# Minibinder variants against Helicobacter ribosomal RNA large subunit methyltransferase H

The starting design is a 92-residue minibinder that rests its third and fourth helices against ribosomal RNA large subunit methyltransferase H from Helicobacter.

Starting design: SDDDEDDNDPDFRAVKKKMKKKFKKLRKKYRKAILKNSVDVEADLLYLDALIIAFFSQALSIFKKSGGDLEAVEKFAEEMDELLHKRFVEGN

Target: MIINLYSIGKNDLFADFYSKIIQQCRAFGTTLKLLDIFTPQIAKAQQQSYQQAQKSYTQAFAKFLSPHSYALHPDGKTLDSLQFAQILQDQSEVSFFIGGAYGFEKDFLEQTRSVSLSPLTLSHQIAKVVLCEQIYRGLSINAAHPYHK

Structure prediction before any mutation:
Amino acid sequence: MIINLYSIGKNDLFADFYSKIIQQCRAFGTTLKLLDIFTPQIAKAQQQSYQQAQKSYTQAFAKFLSPHSYALHPDGKTLDSLQFAQILQDQSEVSFFIGGAYGFEKDFLEQTRSVSLSPLTLSHQIAKVVLCEQIYRGLSINAAHPYHK
Amino acid sequence: SDDDEDDNDPDFRAVKKKMKKKFKKLRKKYRKAILKNSVDVEADLLYLDALIIAFFSQALSIFKKSGGDLEAVEKFAEEMDELLHKRFVEGN
Repeated sequence: MIINLYSIGKNDLFADFYSKIIQQCRAFGTTLKLLDIFTPQIAKAQQQSYQQAQKSYTQAFAKFLSPHSYALHPDGKTLDSLQFAQILQDQSEVSFFIGGAYGFEKDFLEQTRSVSLSPLTLSHQIAKVVLCEQIYRGLSINAAHPYHK
Repeated sequence: SDDDEDDNDPDFRAVKKKMKKKFKKLRKKYRKAILKNSVDVEADLLYLDALIIAFFSQALSIFKKSGGDLEAVEKFAEEMDELLHKRFVEGN
């Protein structure tokens, strides 16, 4: 399957961790694609207001929206590891979205399914690291417990 | 970035030192759990190190953006300990 992770932000210092996770996902027949988006428009919007920042994230993500799009949001549906693994079942492509520092606007959240990996408010860097590891764990769970019917 | 300017603030330097010590203790604690319980030790150690670096960065950001709220920083550090415990001790 294909799993896309779209994040508002610049590349971070965890390249070795992400490379390991990408390699591990390929062992399960899965291509994990990471795309970090940070444009001059986003930088400008973040200096103006939280509403402008949120709109800039929506505009940056609009062309990547699909029927199986999930937004990471603290108020989203809290999933344990088994429930998260179910998102990755019987799908050819799944997309995850991590907003910038100001979060998502309501209109974007309405076009996605909101999920939460923790009841805690996490920075986008922590959320990205946690999400990548959760994706690997979900694939491992599905491989160890294959659907028989 | 205003990270370099903050290094001259005695209160920020004190919090930085305190959080460095706290997250070093958490790293040591959960390295032991990984060595004892993990199936893929090398992957889990890499994940732990990524988390610890990210937690330290967010702890300092919380202090700066809260205007020096030490209680908020301490609460964040406790929440991160719980997250690590769930992942590396409970297996979640």

Along binder helix 3, L46, Y47, A50, L51, I53, A54 and F55 cover a mostly hydrophobic target surface that includes F14, F17, I126, V129 and V130. Binder Q58 hydrogen-bonds to target S123, and binder D44 lies near the similarly charged target E133. From helix 4, binder E79 leans on target L120, while binder R87 forms a salt bridge with target E133. All structures and changes in binding described here come from computation, with nothing measured in the lab.

Trial 1. The swap L83F in binder helix 4 gives higher predicted affinity than the start. Leucine only grazes target L120 and L122, whereas phenylalanine settles against target V130, so the larger ring probably reaches hydrophobic surface that leucine misses. Binder E42 also gains a salt bridge with target K20, and binder A50 meets target V129. This variant becomes the current lead.

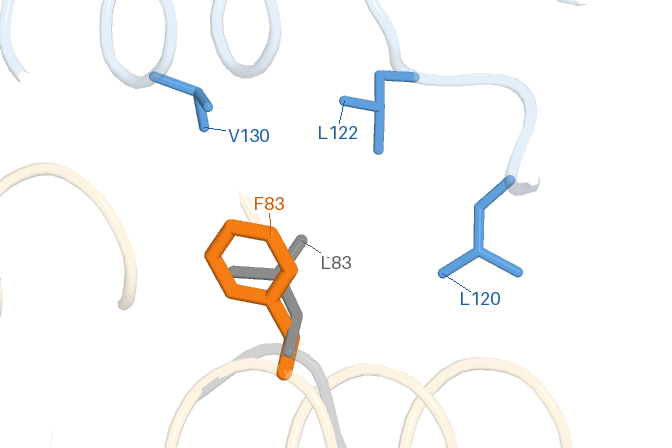
Binder swap L83F is shown with target L120, L122 and V130, with the old side chain in gray, the new one in orange and target residues in blue. The close-ups each come from a single predicted structure, whose polar contacts are dashed; a bond that most other predictions lack is treated as absent in the text.

Trial 2. With A50L in binder helix 3, predicted binding is far weaker. The alanine fits against target F14 and V129, but the leucine variant cannot be placed reliably on the target. A likely reason is that this spot has room for a methyl group and little more. The current lead keeps A50.

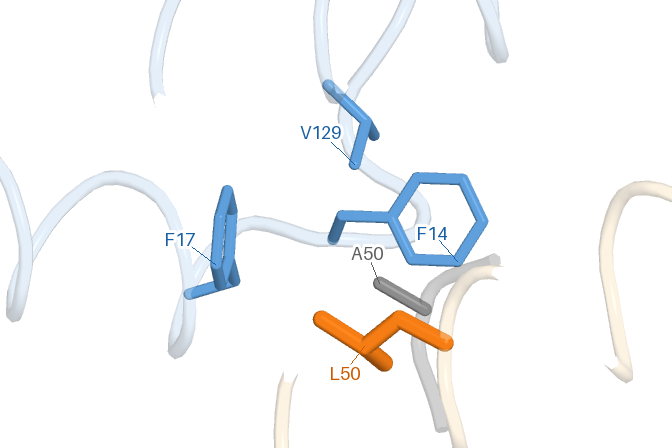
Binder swap A50L is shown beside target F14, F17 and V129.

Trial 3. Y47L and I53D, both in binder helix 3, make a variant that is inferior by the score. Tyrosine spans target F17, V129 and E133, of which leucine retains only F17. Isoleucine rests on target F14, while aspartate finds no lasting partner. The binder shifts and loses other contacts, including the salt bridge from its E42 to target K20. Either the shorter reach or the charge beside an aromatic ring could be responsible, and neither swap is kept.

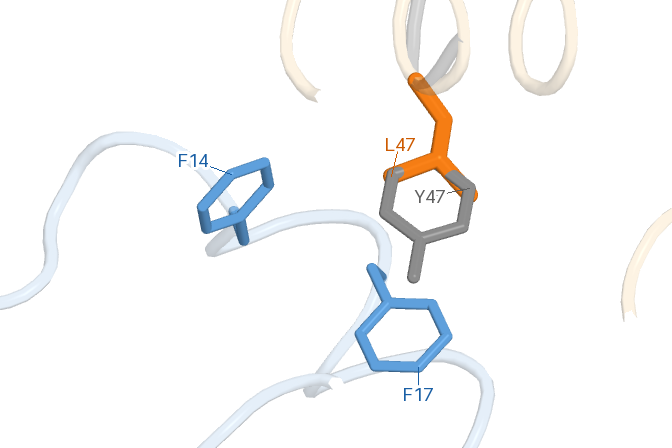
Binder swap Y47L appears with target F14 and F17, with the old binder laid onto the new pose.

Trial 4. F83D in binder helix 4 leads to much lower predicted affinity. The ring that lay against target V130 is gone, and no dependable binding arrangement emerges. Aspartate is short and costly to strip of water, which would make it a poor partner for valine. F83 stays in the current lead.

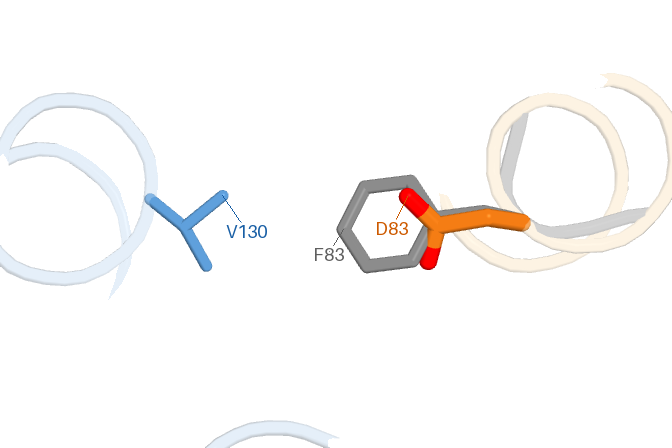
Binder swap F83D is drawn near target V130, with the variant laid onto the earlier design's pose.

Trial 5. After L51S in binder helix 3, the modelled interface deteriorates sharply. Leucine sits against target V129, whereas with serine the placement of the whole binder is uncertain. The small polar side chain presumably leaves hydrophobic surface uncovered. The swap is dropped.

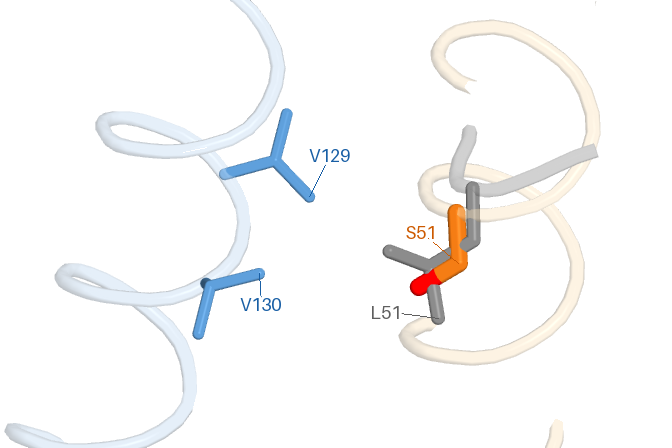
Binder swap L51S is shown with target V129 and V130.

Trial 6. Pairing D40N, in the binder loop before helix 3, with L51F makes predicted binding weaker. The hydrogen bond from binder position 40 moves from target Q24 to Y136. Phenylalanine keeps leucine's contact with target V129 and adds V130 and E133. Meanwhile binder Y47 leaves target V129 and picks up I21 and Q24, binder A50 also loses V129, and the salt bridge to target K20 disappears. The bulkier ring may displace its neighbours, although its effect cannot be separated from that of D40N. The current lead is unchanged.

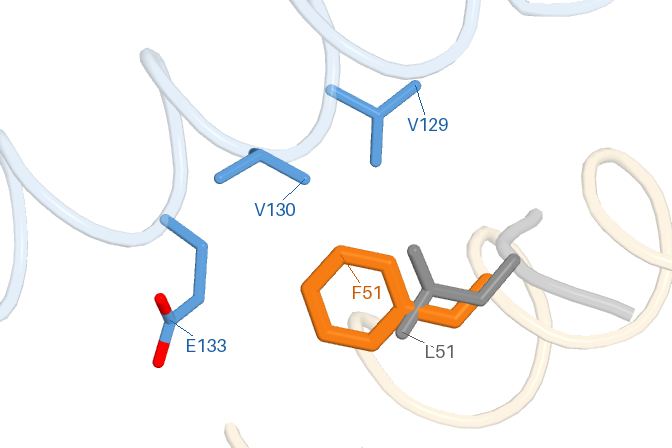
Binder swap L51F appears alongside target V129, V130 and E133.

Trial 7. E79G and M80A in binder helix 4 are together superior by the score. Glutamate lies against target L120, which glycine only skims, and binder position 80 brushes L120 both before and after. The gains are nearby, where binder F76 now meets target L120 and binder F83 reaches target S118, though binder A50 loses target V129. Smaller side chains may let helix 4 sit closer, but neither swap can be credited alone. Both enter the current lead.

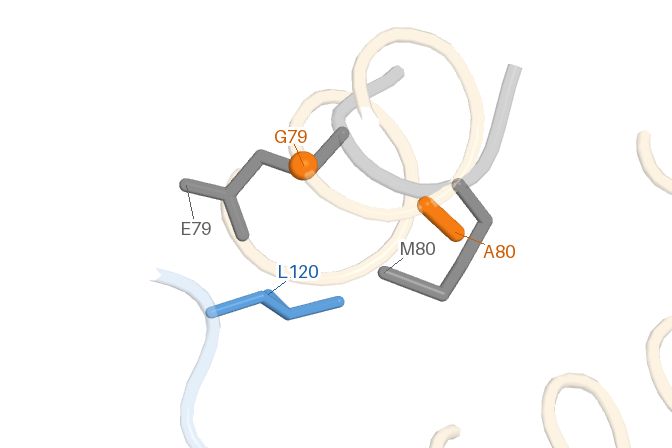
Binder swaps E79G and M80A are shown next to target L120.

Trial 8. With Y47F in binder helix 3 and A80V in helix 4, predicted affinity is lower. Without its hydroxyl, the ring keeps target F17 and E133 but trades V129 and V130 for I21, C132 and Y136. Valine, like alanine, hardly reaches target L120. Contacts are also gained elsewhere, so the contacts do not readily explain the result. Neither swap is carried forward.

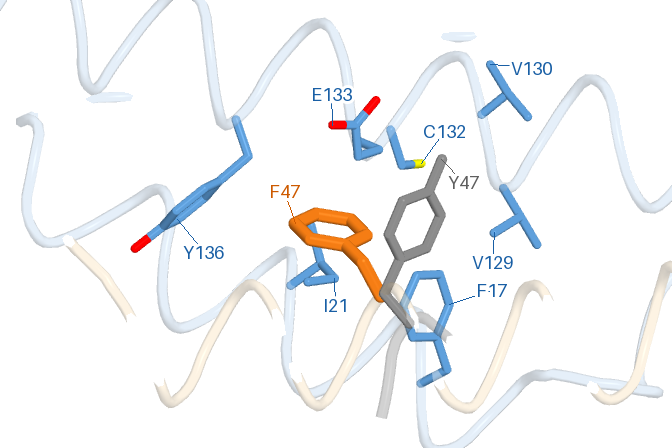
Binder swap Y47F is drawn among target F17, I21, V129, V130, C132, E133 and Y136.

Trial 9. A80R in binder helix 4 makes predicted binding much weaker. Alanine sits at the edge of target L120, and the arginine variant has no trustworthy position on the target. A long, positively charged side chain is probably hard to accommodate beside this leucine. The current lead retains A80.

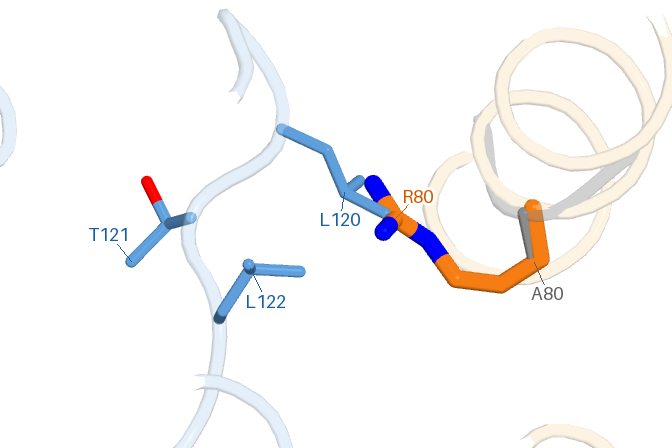
Binder swap A80R is shown with target L120, T121 and L122, with the variant laid onto the earlier design's pose.

Trial 10. With A54G in binder helix 3, the modelled interface improves. Alanine presses on target F14 and I126, while glycine makes only glancing contact with them. Farther away, binder V39 gains target P146 and Y147, and binder D40 also meets Y147. Glycine usually costs helix stability, but removing the methyl group may let the binder settle so that its loop reaches the target. The swap joins the current lead.

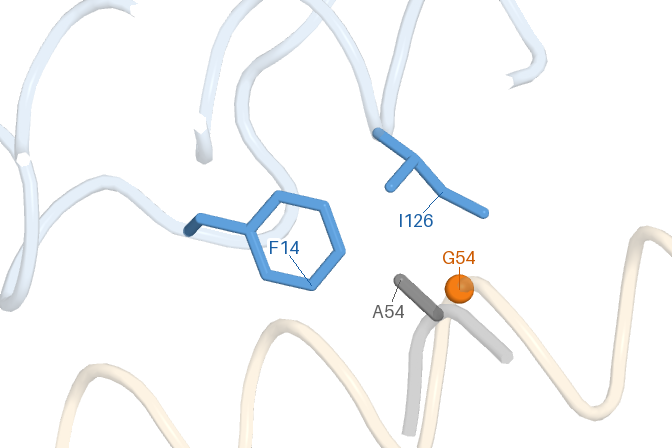
Binder swap A54G appears with target F14 and I126.

Trial 11. The combination of E42K in binder helix 3 and F83V in helix 4 is inferior by the score. Glutamate pairs with target K20, whereas lysine shares that residue's charge and holds no stable contact. Valine touches target L120 in place of the ring's S118 and V130. Binder V39 and D40 also come away from target P146 and Y147. Both the lost charge pair and the smaller side chain are plausible causes, and the current lead stands.

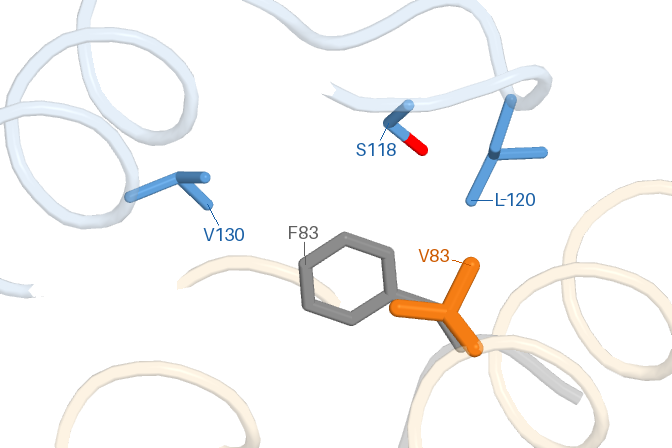
Binder swap F83V is shown with target S118, L120 and V130.

Trial 12. E42N in binder helix 3 with F76E in helix 4 gives far lower predicted affinity. Neutral asparagine gives up the salt bridge to target K20, and glutamate gives up the ring's packing against target L120. Neither new side chain engages the target consistently, and the binder loop again loses its packing with target P146 and Y147. Removing supports from both helices may explain the size of the drop. Both swaps are discarded.

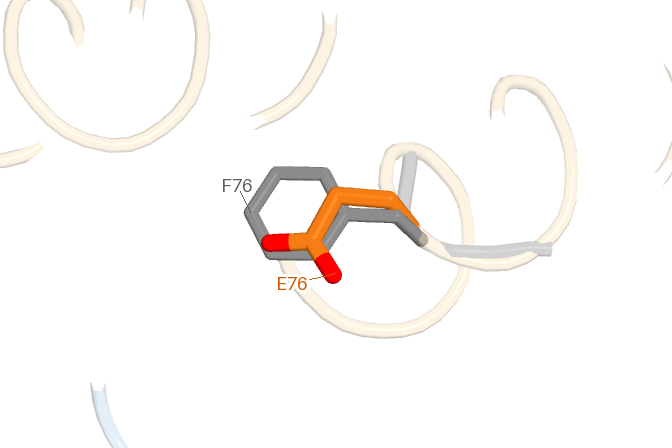
Binder swap F76E is shown with the old binder laid onto the new pose and no target residue near enough to draw.

Trial 13. When Y47L in binder helix 3 comes with A80L in helix 4, the modelled interface deteriorates greatly. Binder L47 holds target F17 and E133 but lacks the tyrosine's reach to V129 and V130. Binder L80 only brushes target L120, as alanine does. Binder F55 gains target L122, but contacts with target P146 and Y147 are lost. As in trial 3, leucine seems a poor substitute for this tyrosine, though it is never tested alone. The current lead stays as it is.

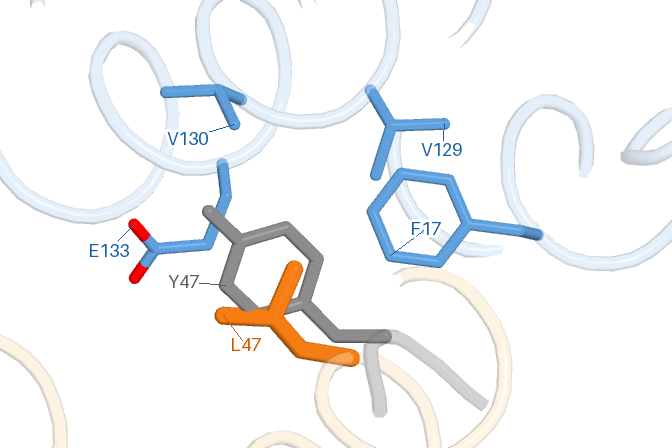
Binder swap Y47L is drawn with target F17, V129, V130 and E133.

Trial 14. A43L and D44L, early in binder helix 3, make predicted binding stronger. Alanine scarcely reaches target K20, but L43 nestles among target F17, K20, I21, Y136 and Y147. Binder L44 replaces a hydrogen bond to target Y147 with nonpolar packing and removes a negative charge near target E133. The backbone of binder G91 also gains hydrogen bonds to target R137 and H148. Better filling and less repulsion may both contribute, and the pair is kept.

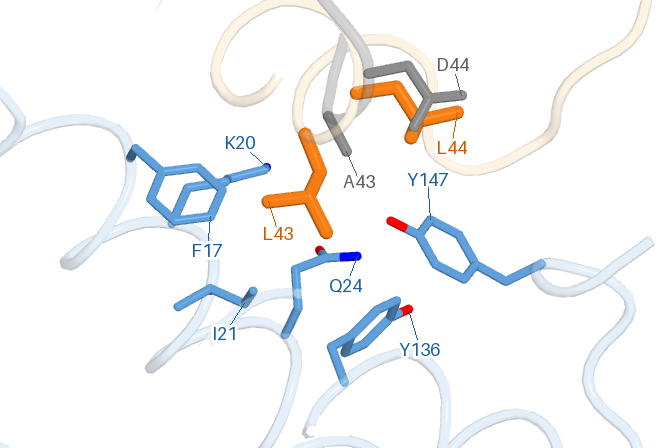
Binder swaps A43L and D44L appear with target F17, K20, I21, Q24, Y136 and Y147.

Trial 15. For L46Y in binder helix 3, predicted affinity is lower. Leucine lies across target D16, F17 and K20, whereas tyrosine merely grazes F17, and binder V39 loses target Y147. The long, flat side chain apparently fits this surface less well than the branched one. The swap is not kept.

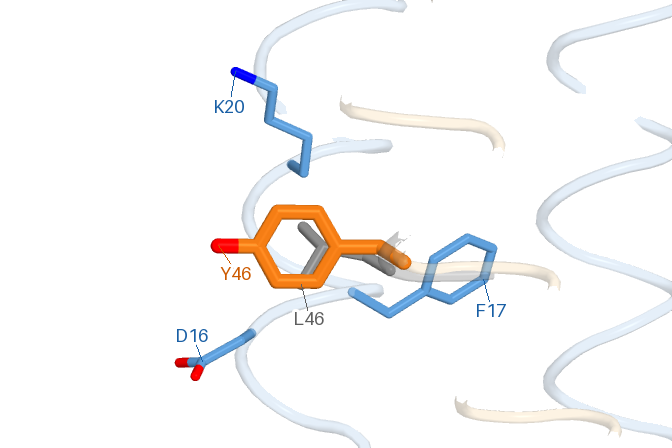
Binder swap L46Y is shown beside target D16, F17 and K20.

The best design overall comes from trial 14. It carries A43L, D44L, A54G, E79G, M80A and L83F, its interface is confidently modelled, and its predicted binding is far stronger than that of the start.

Final design: SDDDEDDNDPDFRAVKKKMKKKFKKLRKKYRKAILKNSVDVELLLLYLDALIIGFFSQALSIFKKSGGDLEAVEKFAEGADEFLHKRFVEGN

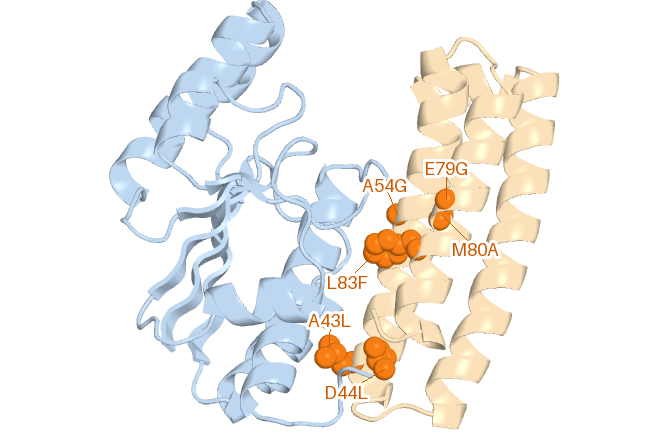
The whole final complex is shown with the target in pale blue, the binder in pale orange and the side chains that differ from the start as orange spheres.

Against this target, the predictions favor a closely fitted hydrophobic face on binder helix 3. Leucines at 43, 44 and 46 cover the region around target F17, K20 and Y147, and tyrosine at 47 reaches target V129 and V130. Binder position 51 does best as leucine, while 50 and 54 favor the small alanine and glycine. On helix 4, the preferred pattern is phenylalanine at 76 and 83, against target L120 and V130 respectively, with small residues at 79 and 80.

Polar contacts border this face: binder E42 pairs with target K20 and binder R87 with target E133, while binder D40 and Q58 supply hydrogen bonds. Q58 and R87 are never varied, and several of the other preferences rest on paired swaps. The predictions argue most clearly against extra bulk at binder position 50, a small polar residue at 51, arginine at 80 and aspartate at 83, and less strongly against tyrosine at 46.